# A nanobody against a Xenorhabdus DUF3850 protein

The most distinctive residue of this site is a loop phenylalanine, around which the starting nanobody gathers much of its CDR3. It belongs to a DUF3850 domain-containing protein from Xenorhabdus.

Target: MFDVRLPTQRINTMEINKMTKGTMNTIHNLKIRSVDFNAINGGDKKAEFRINDHEYKKGDFLGLHEIDDNDNFTSDSIFVKVTDVTVIDSDLYPQIGGEFVLLSFELSSMSYVFA

Starting nanobody: EVQLQASGGGFVQPGGSLRLSCAASGYTLSNKSIGWFRQAPGKEREFVSAIAGRGGGTTYYADSVKGRFTISRDNSKNTVYLQMNSLRAEDTATYYCAPPGWLFLQNYEEAYNYWGQGTQVTVSS

In silico complex, binder last:
């Protein structure tokens, strides 16, 4: 994934400011542990299972902000673009306490400036 | 733990120059993305510039500073710099350095104090 050096890595700085104000695509900011962070950043992991506590939609972004073993944010973040949302609830799995989503995604070129 | 300190601010006349420094102790900057941000009173913190830690150190600039500001990294001093030329009154702000992803952590109270004090830049005649 990091071997991509072509113009797709360019990020419009106006887009960065718009993203922090929520005026473009929705960004869902989530904590992620280093093992999963590295797997996603390396291209091996392309989905996340999460509590359905946001209004996740195809085309939204996840801002995945790495936390260490002491639950402190590190300097590293990656951004992925959601390509699919599968809702998982008690209708399908009666023993599952709550509503969850399987979020399928791909790395965004925005990740380059944040990782 | 990430601890970044911005310094080098001051008072300067329009058209003048300043160089800000972002230094860390106990934290190596050579492979880290580092951003400069600024906040004027009553305004939101805004992106100024960033240097990527990976991919050869690609640099990014807000349109308002492009051509006037230059971000750079000196690995031997474990420091990132922001050279600010042709300063204008609208550049007056407190300047901060941080990993760029921290801009998105406003919903996490534990990250509120990560940003530190910043360094004041005042451009006035």
């Amino acid at each position: 994934m990091f071997d991509v050096r072509l113009p797709t890595q360019r990020i419009n700085t106006m887009e960065i400011n718009k993203m922090t104000k929520g005026t473009m695509n929705t960004i869902h900011n989530l904590k992620i542990r280093s093992v999963d962070f590295n797997a996603i950043n390396g291209g091996d992991k392309k989905a996340e299972f999460r509590i359905n506590d946001h209004e996740y939609k195809k085309g939204d972004f996840l801002g995945l902000h790495e936390i260490d073993d002491n639950d402190n944010f590190t300097s590293d973040s990656i951004f992925v673009k959601v390509t699919d949302v599968t809702v998982i609830d008690s209708d399908l799995y009666p023993q599952i306490g709550g509503e969850f989503v399987l979020l399928s995604f791909e790395l965004s070129s925005m990740s380059y400036v944040f990782a | 733990e990430v601890q970044l300190q911005a310094s080098g601010g001051g008072f300067v006349q329009p058209g003048g120059s300043l160089r800000l420094s972002c230094a860390a102790s106990g934290y190596t900057l050579s492979n880290k993305s580092i951003g400069w941000f600024r906040q004027a009173p009553g305004k939101e913190r805004e992106f100024v510039s960033a240097i990527a830690g990976r991919g050869g150190g690609t640099t990014y600039y807000a349109d308002s500073v492009k051509g006037r500001f230059t971000i750079s990294r000196d690995n031997s001093k474990n420091t990132v710099y922001l050279q600010m030329n042709s300063l204008r009154a609208e550049d007056t702000a407190t300047y901060y350095c941080a990993p760029p992803g921290w801009l998105f952590l406003q919903n996490y109270e534990e990250a509120y104090n990560y940003w530190g004090q910043g360094t004041q830049v005042t451009v006035s005649s």

The structures and outcomes here are all predictions from computation, with no experiment behind them. Numbering is sequential along each chain, not an antibody scheme.

That phenylalanine is the target's F73. CDR3 also reaches a hydrophobic patch formed by the target's M19, I27, F79 and F114, while CDR2 lies along the C-terminal residues. Each trial mutates the nanobody and is compared with the baseline, the best design so far.

## The F73 loop and the target's C-terminus

The first trial changes G to L at position 101 and W to I at 102. The glycine grazes the target's H65, S77 and F114, and the tryptophan hydrogen-bonds to its T74 backbone. The variant ranks far worse and has no reliable pose. Crowding at 101 or the missing indole donor could be responsible.

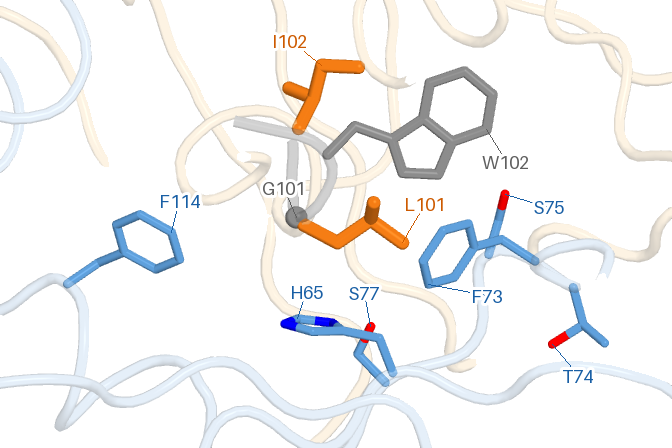
G to L at 101 and W to I at 102 near the target's H65, T74 and F114, with old side chains gray, new ones orange and target residues blue. Each close-up shows one of several predicted models, with close polar atoms joined by dashes; the text goes by what most predictions agree on, which may be fewer bonds.

Next comes A to S at position 52, where the alanine rests against the target's Y112. This is a predicted loss, and the binding mode becomes uncertain. Perhaps a hydroxyl is poorly accommodated where a methyl meets the ring.

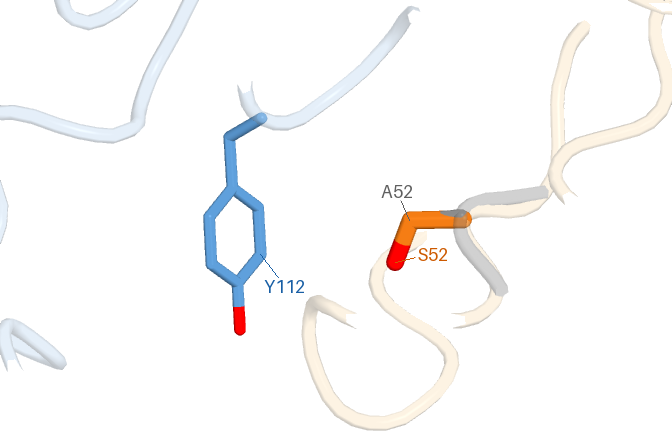
A to S at 52, overlaid on the baseline pose beside the target's Y112.

Trial 3 pairs P to L at position 99 with Y to V at 114. The proline contacts the target's S75; the tyrosine lies against its F73 and hydrogen-bonds to that residue's backbone. A large predicted loss follows, with no dependable placement. Valine cannot make that bond, though losing proline's rigidity may also matter.

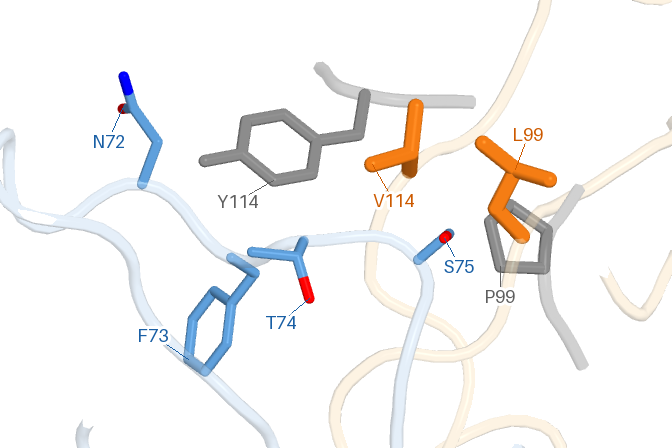
P to L at 99 and Y to V at 114, overlaid on the baseline pose near the target's F73 and S75.

Trial 4 makes G to R at position 53 and R to Y at 54. The glycine brushes the target's A115, while the arginine leans on it and bonds through its backbone to the target's Y112. The pair ranks worse. Without a trustworthy pose, crowding at 53 is only a guess.

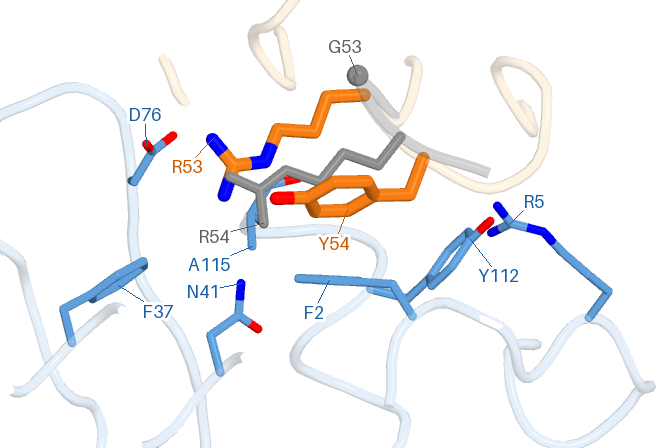
G to R at 53 and R to Y at 54, overlaid on the baseline pose near the target's Y112 and A115.

## The CDR3 aromatics and their surroundings

Trial 5 combines Y to W at position 108 with Y to F at 114. Both tyrosines touch the target's F73; the first also meets K31 and bonds to the N29 backbone, the second to the F73 backbone. The result ranks far worse, its pose unresolved. Both hydroxyls are gone, suggesting that aromatic character alone is insufficient.

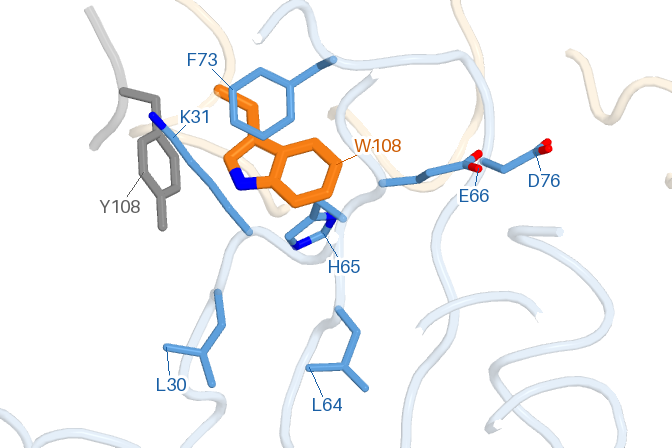
Y to W at 108, overlaid on the baseline pose near the target's K31 and F73.

Trial 6 takes G to P at position 55 and F to Y at 104. The glycine's backbone bonds to the target's Y112, and the phenylalanine sits in the hydrophobic patch. The predicted loss is large, and no convincing complex emerges. Proline restricts the backbone and lacks an amide hydrogen, while tyrosine may bury an unpaired hydroxyl; either could hurt.

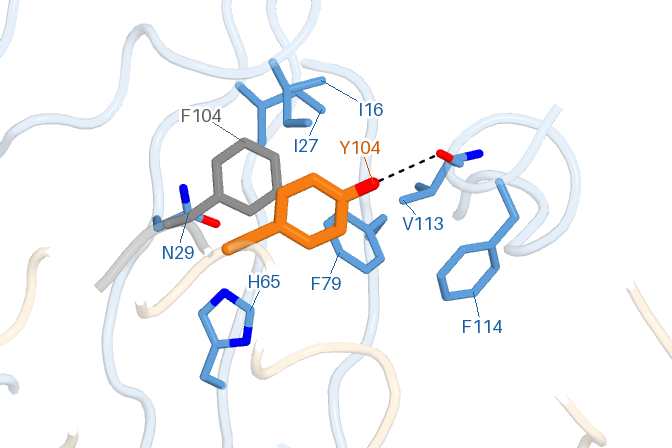
F to Y at 104 among the target's I27, F79 and F114.

In trial 7 the mutations are G to Q at position 101, which skims the target's H65, S77 and F114, and L to Y at 103, which touches its T20. This ranks far worse, without a credible pose. As in the first trial, space at 101 may be tight, but neither trial isolates it.

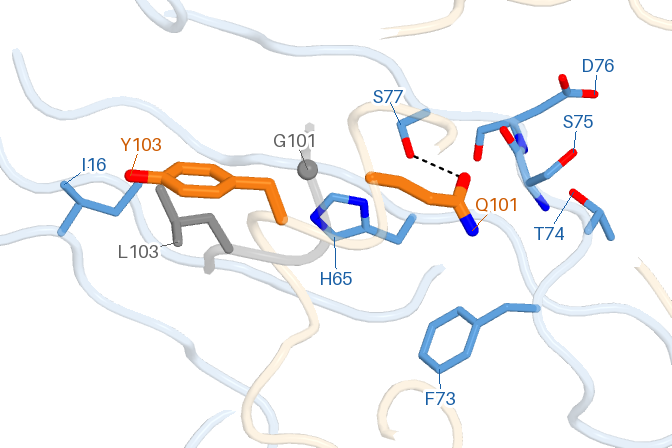
G to Q at 101 and L to Y at 103 near the target's I16, H65 and S77.

Trial 8 tests W to L at position 102 alone, replacing the hydrogen-bond partner of the target's T74 backbone. It ranks worse, and the placement is uncertain. Leucine stays hydrophobic, so the indole's donor or its broad face probably contributes.

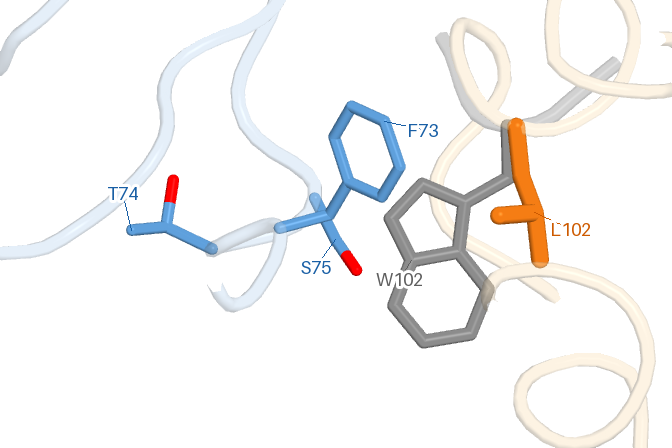
W to L at 102 beside the target's F73, T74 and S75.

Trial 9 is Y to W at position 114, the tyrosine that touches and bonds to the target's F73. On its own this brings a large predicted loss and no settled pose. Tryptophan has a ring and a donor too, so tyrosine's particular shape and reach seem to matter.

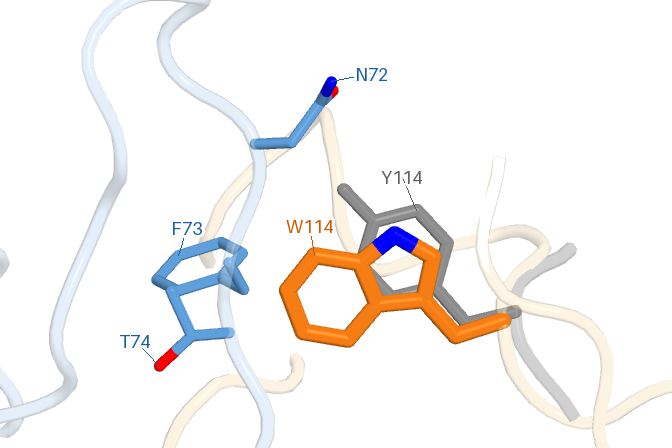
Y to W at 114, overlaid on the baseline pose near the target's N72, F73 and T74.

## Along the target's Y112 and F114

Trial 10 changes R to K at position 54 and G to L at 55. Both old residues make backbone hydrogen bonds to the target's Y112, and the arginine also meets A115. The variant ranks better and becomes the baseline. The pose shifts, leaving the lysine just brushing A115 and the leucine without a consistent partner. These thinner contacts do not explain the gain, and neither mutation can be credited alone.

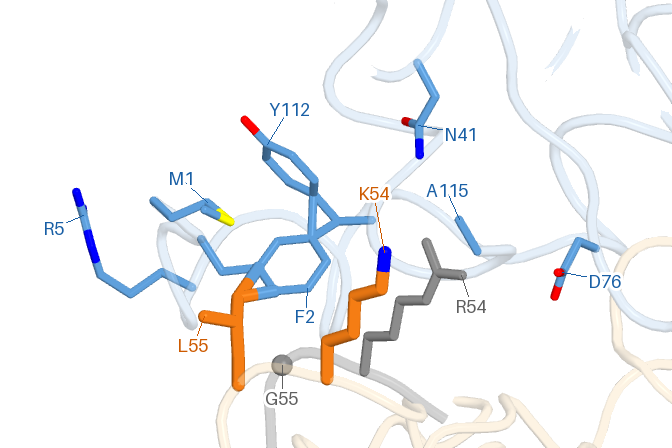
R to K at 54 and G to L at 55 near the target's Y112 and A115.

Trial 11 makes P to M at position 100, where the proline sits against the target's F114. It ranks far better and is carried forward. Methionine keeps that contact as the pose shifts again. The nanobody's S33 gains hydrogen bonds to the target's Y112 and A115 backbones, and its Y27 bonds to the S75 backbone. Its P99 leaves the target's S75, and its W102 trades the T74 bond for one to S75. A flexible hydrophobic side chain and a freer backbone plausibly let the whole nanobody seat better.

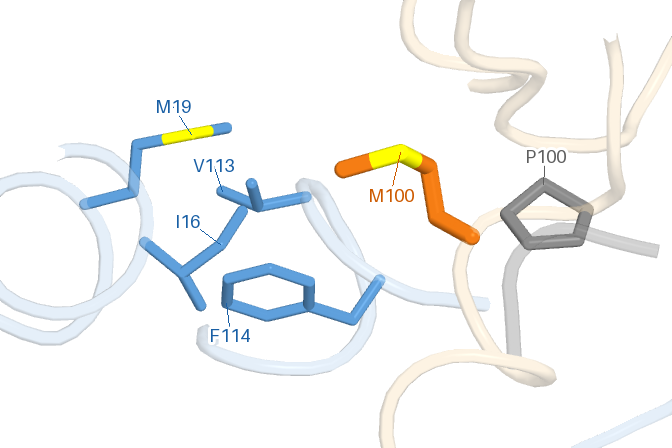
P to M at 100 near the target's I16, M19, V113 and F114.

## The S75 edge and the N-terminal flank

Trial 12 combines Y to F at position 27 with W to S at 102; both old residues touch and hydrogen-bond to the target's S75. The outcome is a large predicted loss. In a shifted pose, phenylalanine only grazes S75, serine has no stable partner, and the nanobody's Y108 loses its bond to the target's N29. New bonds to S75 from the nanobody's K32 and Y114 apparently cannot compensate.

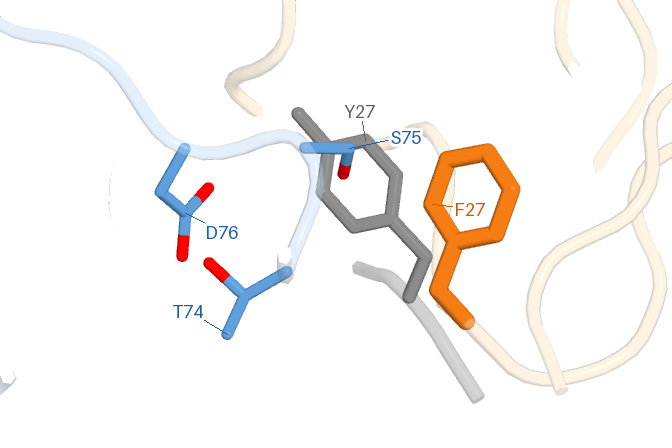
Y to F at 27 beside the target's T74, S75 and D76.

Trial 13 again uses Y to F at position 27, beside the target's S75, now with Y to I at 112, where the nanobody's tyrosine lies against the target's L6 and Q9. It ranks far worse. Phenylalanine still touches S75 but loses the bond, isoleucine hardly reaches its neighbors, and the nanobody's Q39 releases the target's T8 backbone. Weakening either side could account for the loss.

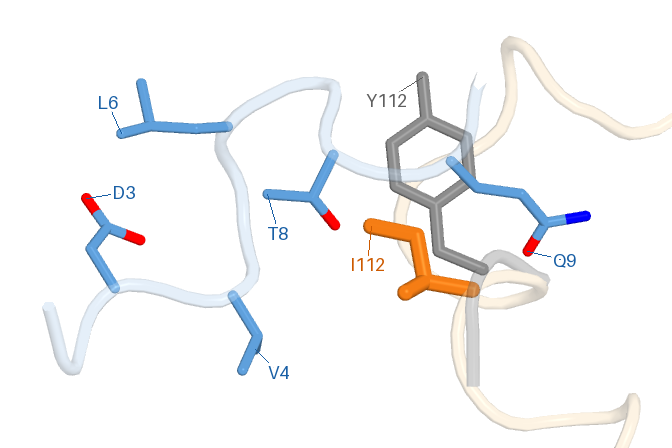
Y to I at 112 near the target's L6, T8 and Q9.

Trial 14 brings G to V at position 53, which skims the target's Y112, and F to N at 104, now nestled among its M24, I27, H65, F79 and F114. The predicted loss is large, with no reliable pose. A small polar amide suits that patch poorly, though valine may share the blame.

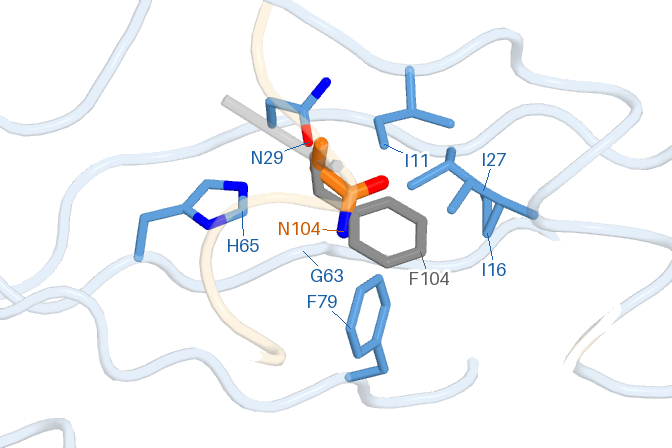
F to N at 104 near the target's I27, H65 and F79.

Trial 15 makes G to A at position 53, lightly touching the target's Y112, and Y to F at 112, against its L6 and Q9. The variant ranks far worse. Alanine brushes the target's Y112 and A115, while phenylalanine keeps L6 but loses Q9. Such modest contact changes hardly explain the drop; a backbone preference for glycine or a role for the hydroxyl is possible.

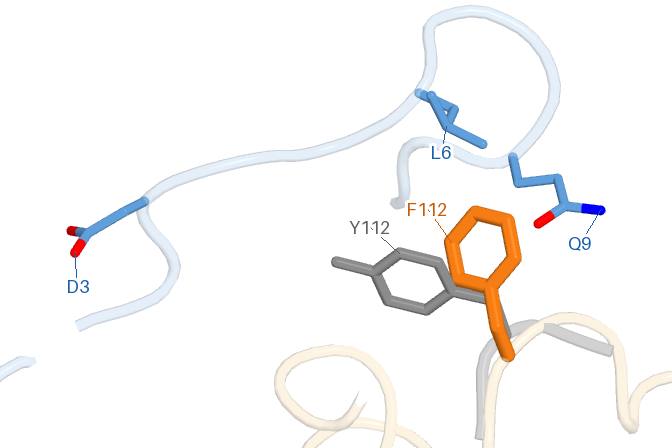
Y to F at 112 near the target's L6 and Q9.

## The hydrophobic patch and its borders

Trial 16 changes L to Y at position 55, which by now contacts the target's Y112, and L to M at 103, which contacts its I11, I16 and F114. Together they rank far worse. Tyrosine meets the target's L6 instead, and methionine keeps F114 but exchanges the isoleucines for T20. The nanobody's Q39 and E44 lose bonds to the target's T8 and N12, suggesting a looser framework fit.

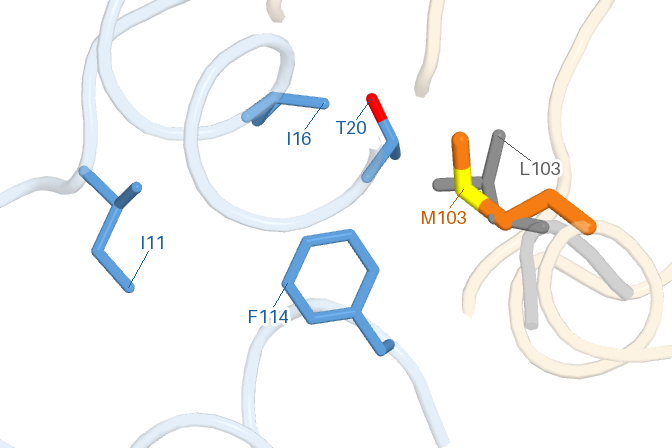
L to M at 103 among the target's I11, I16, T20 and F114.

Trial 17 has Y to V at position 108 and Y to F at 114, the tyrosines that flank the target's F73 and bond to its N29 and F73 backbones. The predicted loss is large. Valine merely touches N29, phenylalanine has no lasting contact, and the nanobody's A111 also leaves F73. The enclosure of that ring seems to depend on one or both tyrosines.

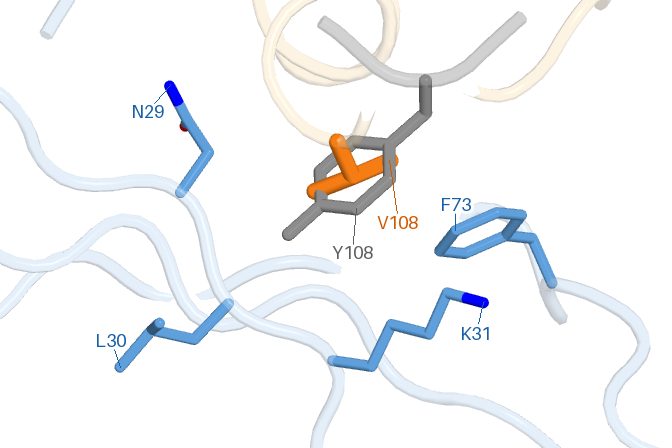
Y to V at 108 near the target's N29, K31 and F73.

Trial 18 pairs M to I at position 100, against the target's F114, with W to N at 102, which touches and bonds to its S75. It ranks far worse and yields no dependable pose. Branched isoleucine may fit badly, or asparagine may be too small to replace the indole.

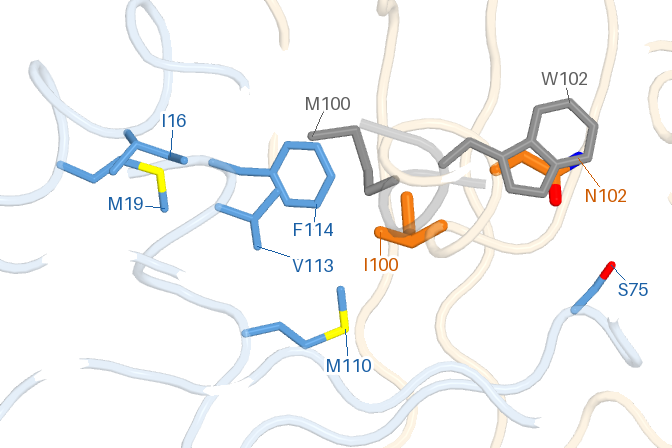
M to I at 100 and W to N at 102 near the target's M19, S75 and F114.

## What this target wants from a binder

The best design is that of trial 11, carrying K54, L55 and M100. It ranks far better than the start, and its predicted interface is confident.

Final nanobody: EVQLQASGGGFVQPGGSLRLSCAASGYTLSNKSIGWFRQAPGKEREFVSAIAGKLGGTTYYADSVKGRFTISRDNSKNTVYLQMNSLRAEDTATYYCAPMGWLFLQNYEEAYNYWGQGTQVTVSS

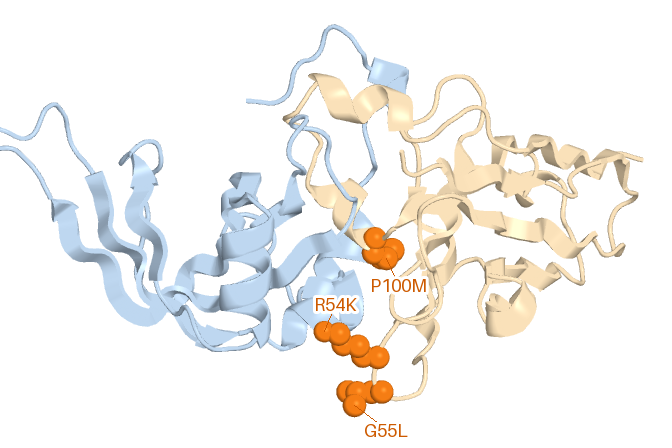
The final complex, with the target pale blue, the nanobody pale orange and side chains that differ from the start as orange spheres.

The predictions favor hydrophobic side chains around the target's F114: methionine at 100, the clearest single gain, with leucine at 103 and phenylalanine at 104. At the F73 loop they favor aromatics that also hydrogen-bond, namely the nanobody's W102 and Y114 and, on evidence from paired mutations only, Y27 and Y108.

In the final model, the nanobody's K54 and L55 rest on the target's Y112, and its own Y112 covers the target's L6 and Q9. Its S33 bonds to the C-terminal backbone, while its K32, E44, D63 and E110 form salt bridges with the target's D76, R10, K18 and K31 respectively, although none of these polar anchors is varied.

The predictions argue against serine at 52, leucine at 102 and tryptophan at 114. More tentatively, since those mutations never come alone, they discourage replacing the glycines at 53 and 101, putting polar groups at 104, or removing the hydroxyls of the interface tyrosines.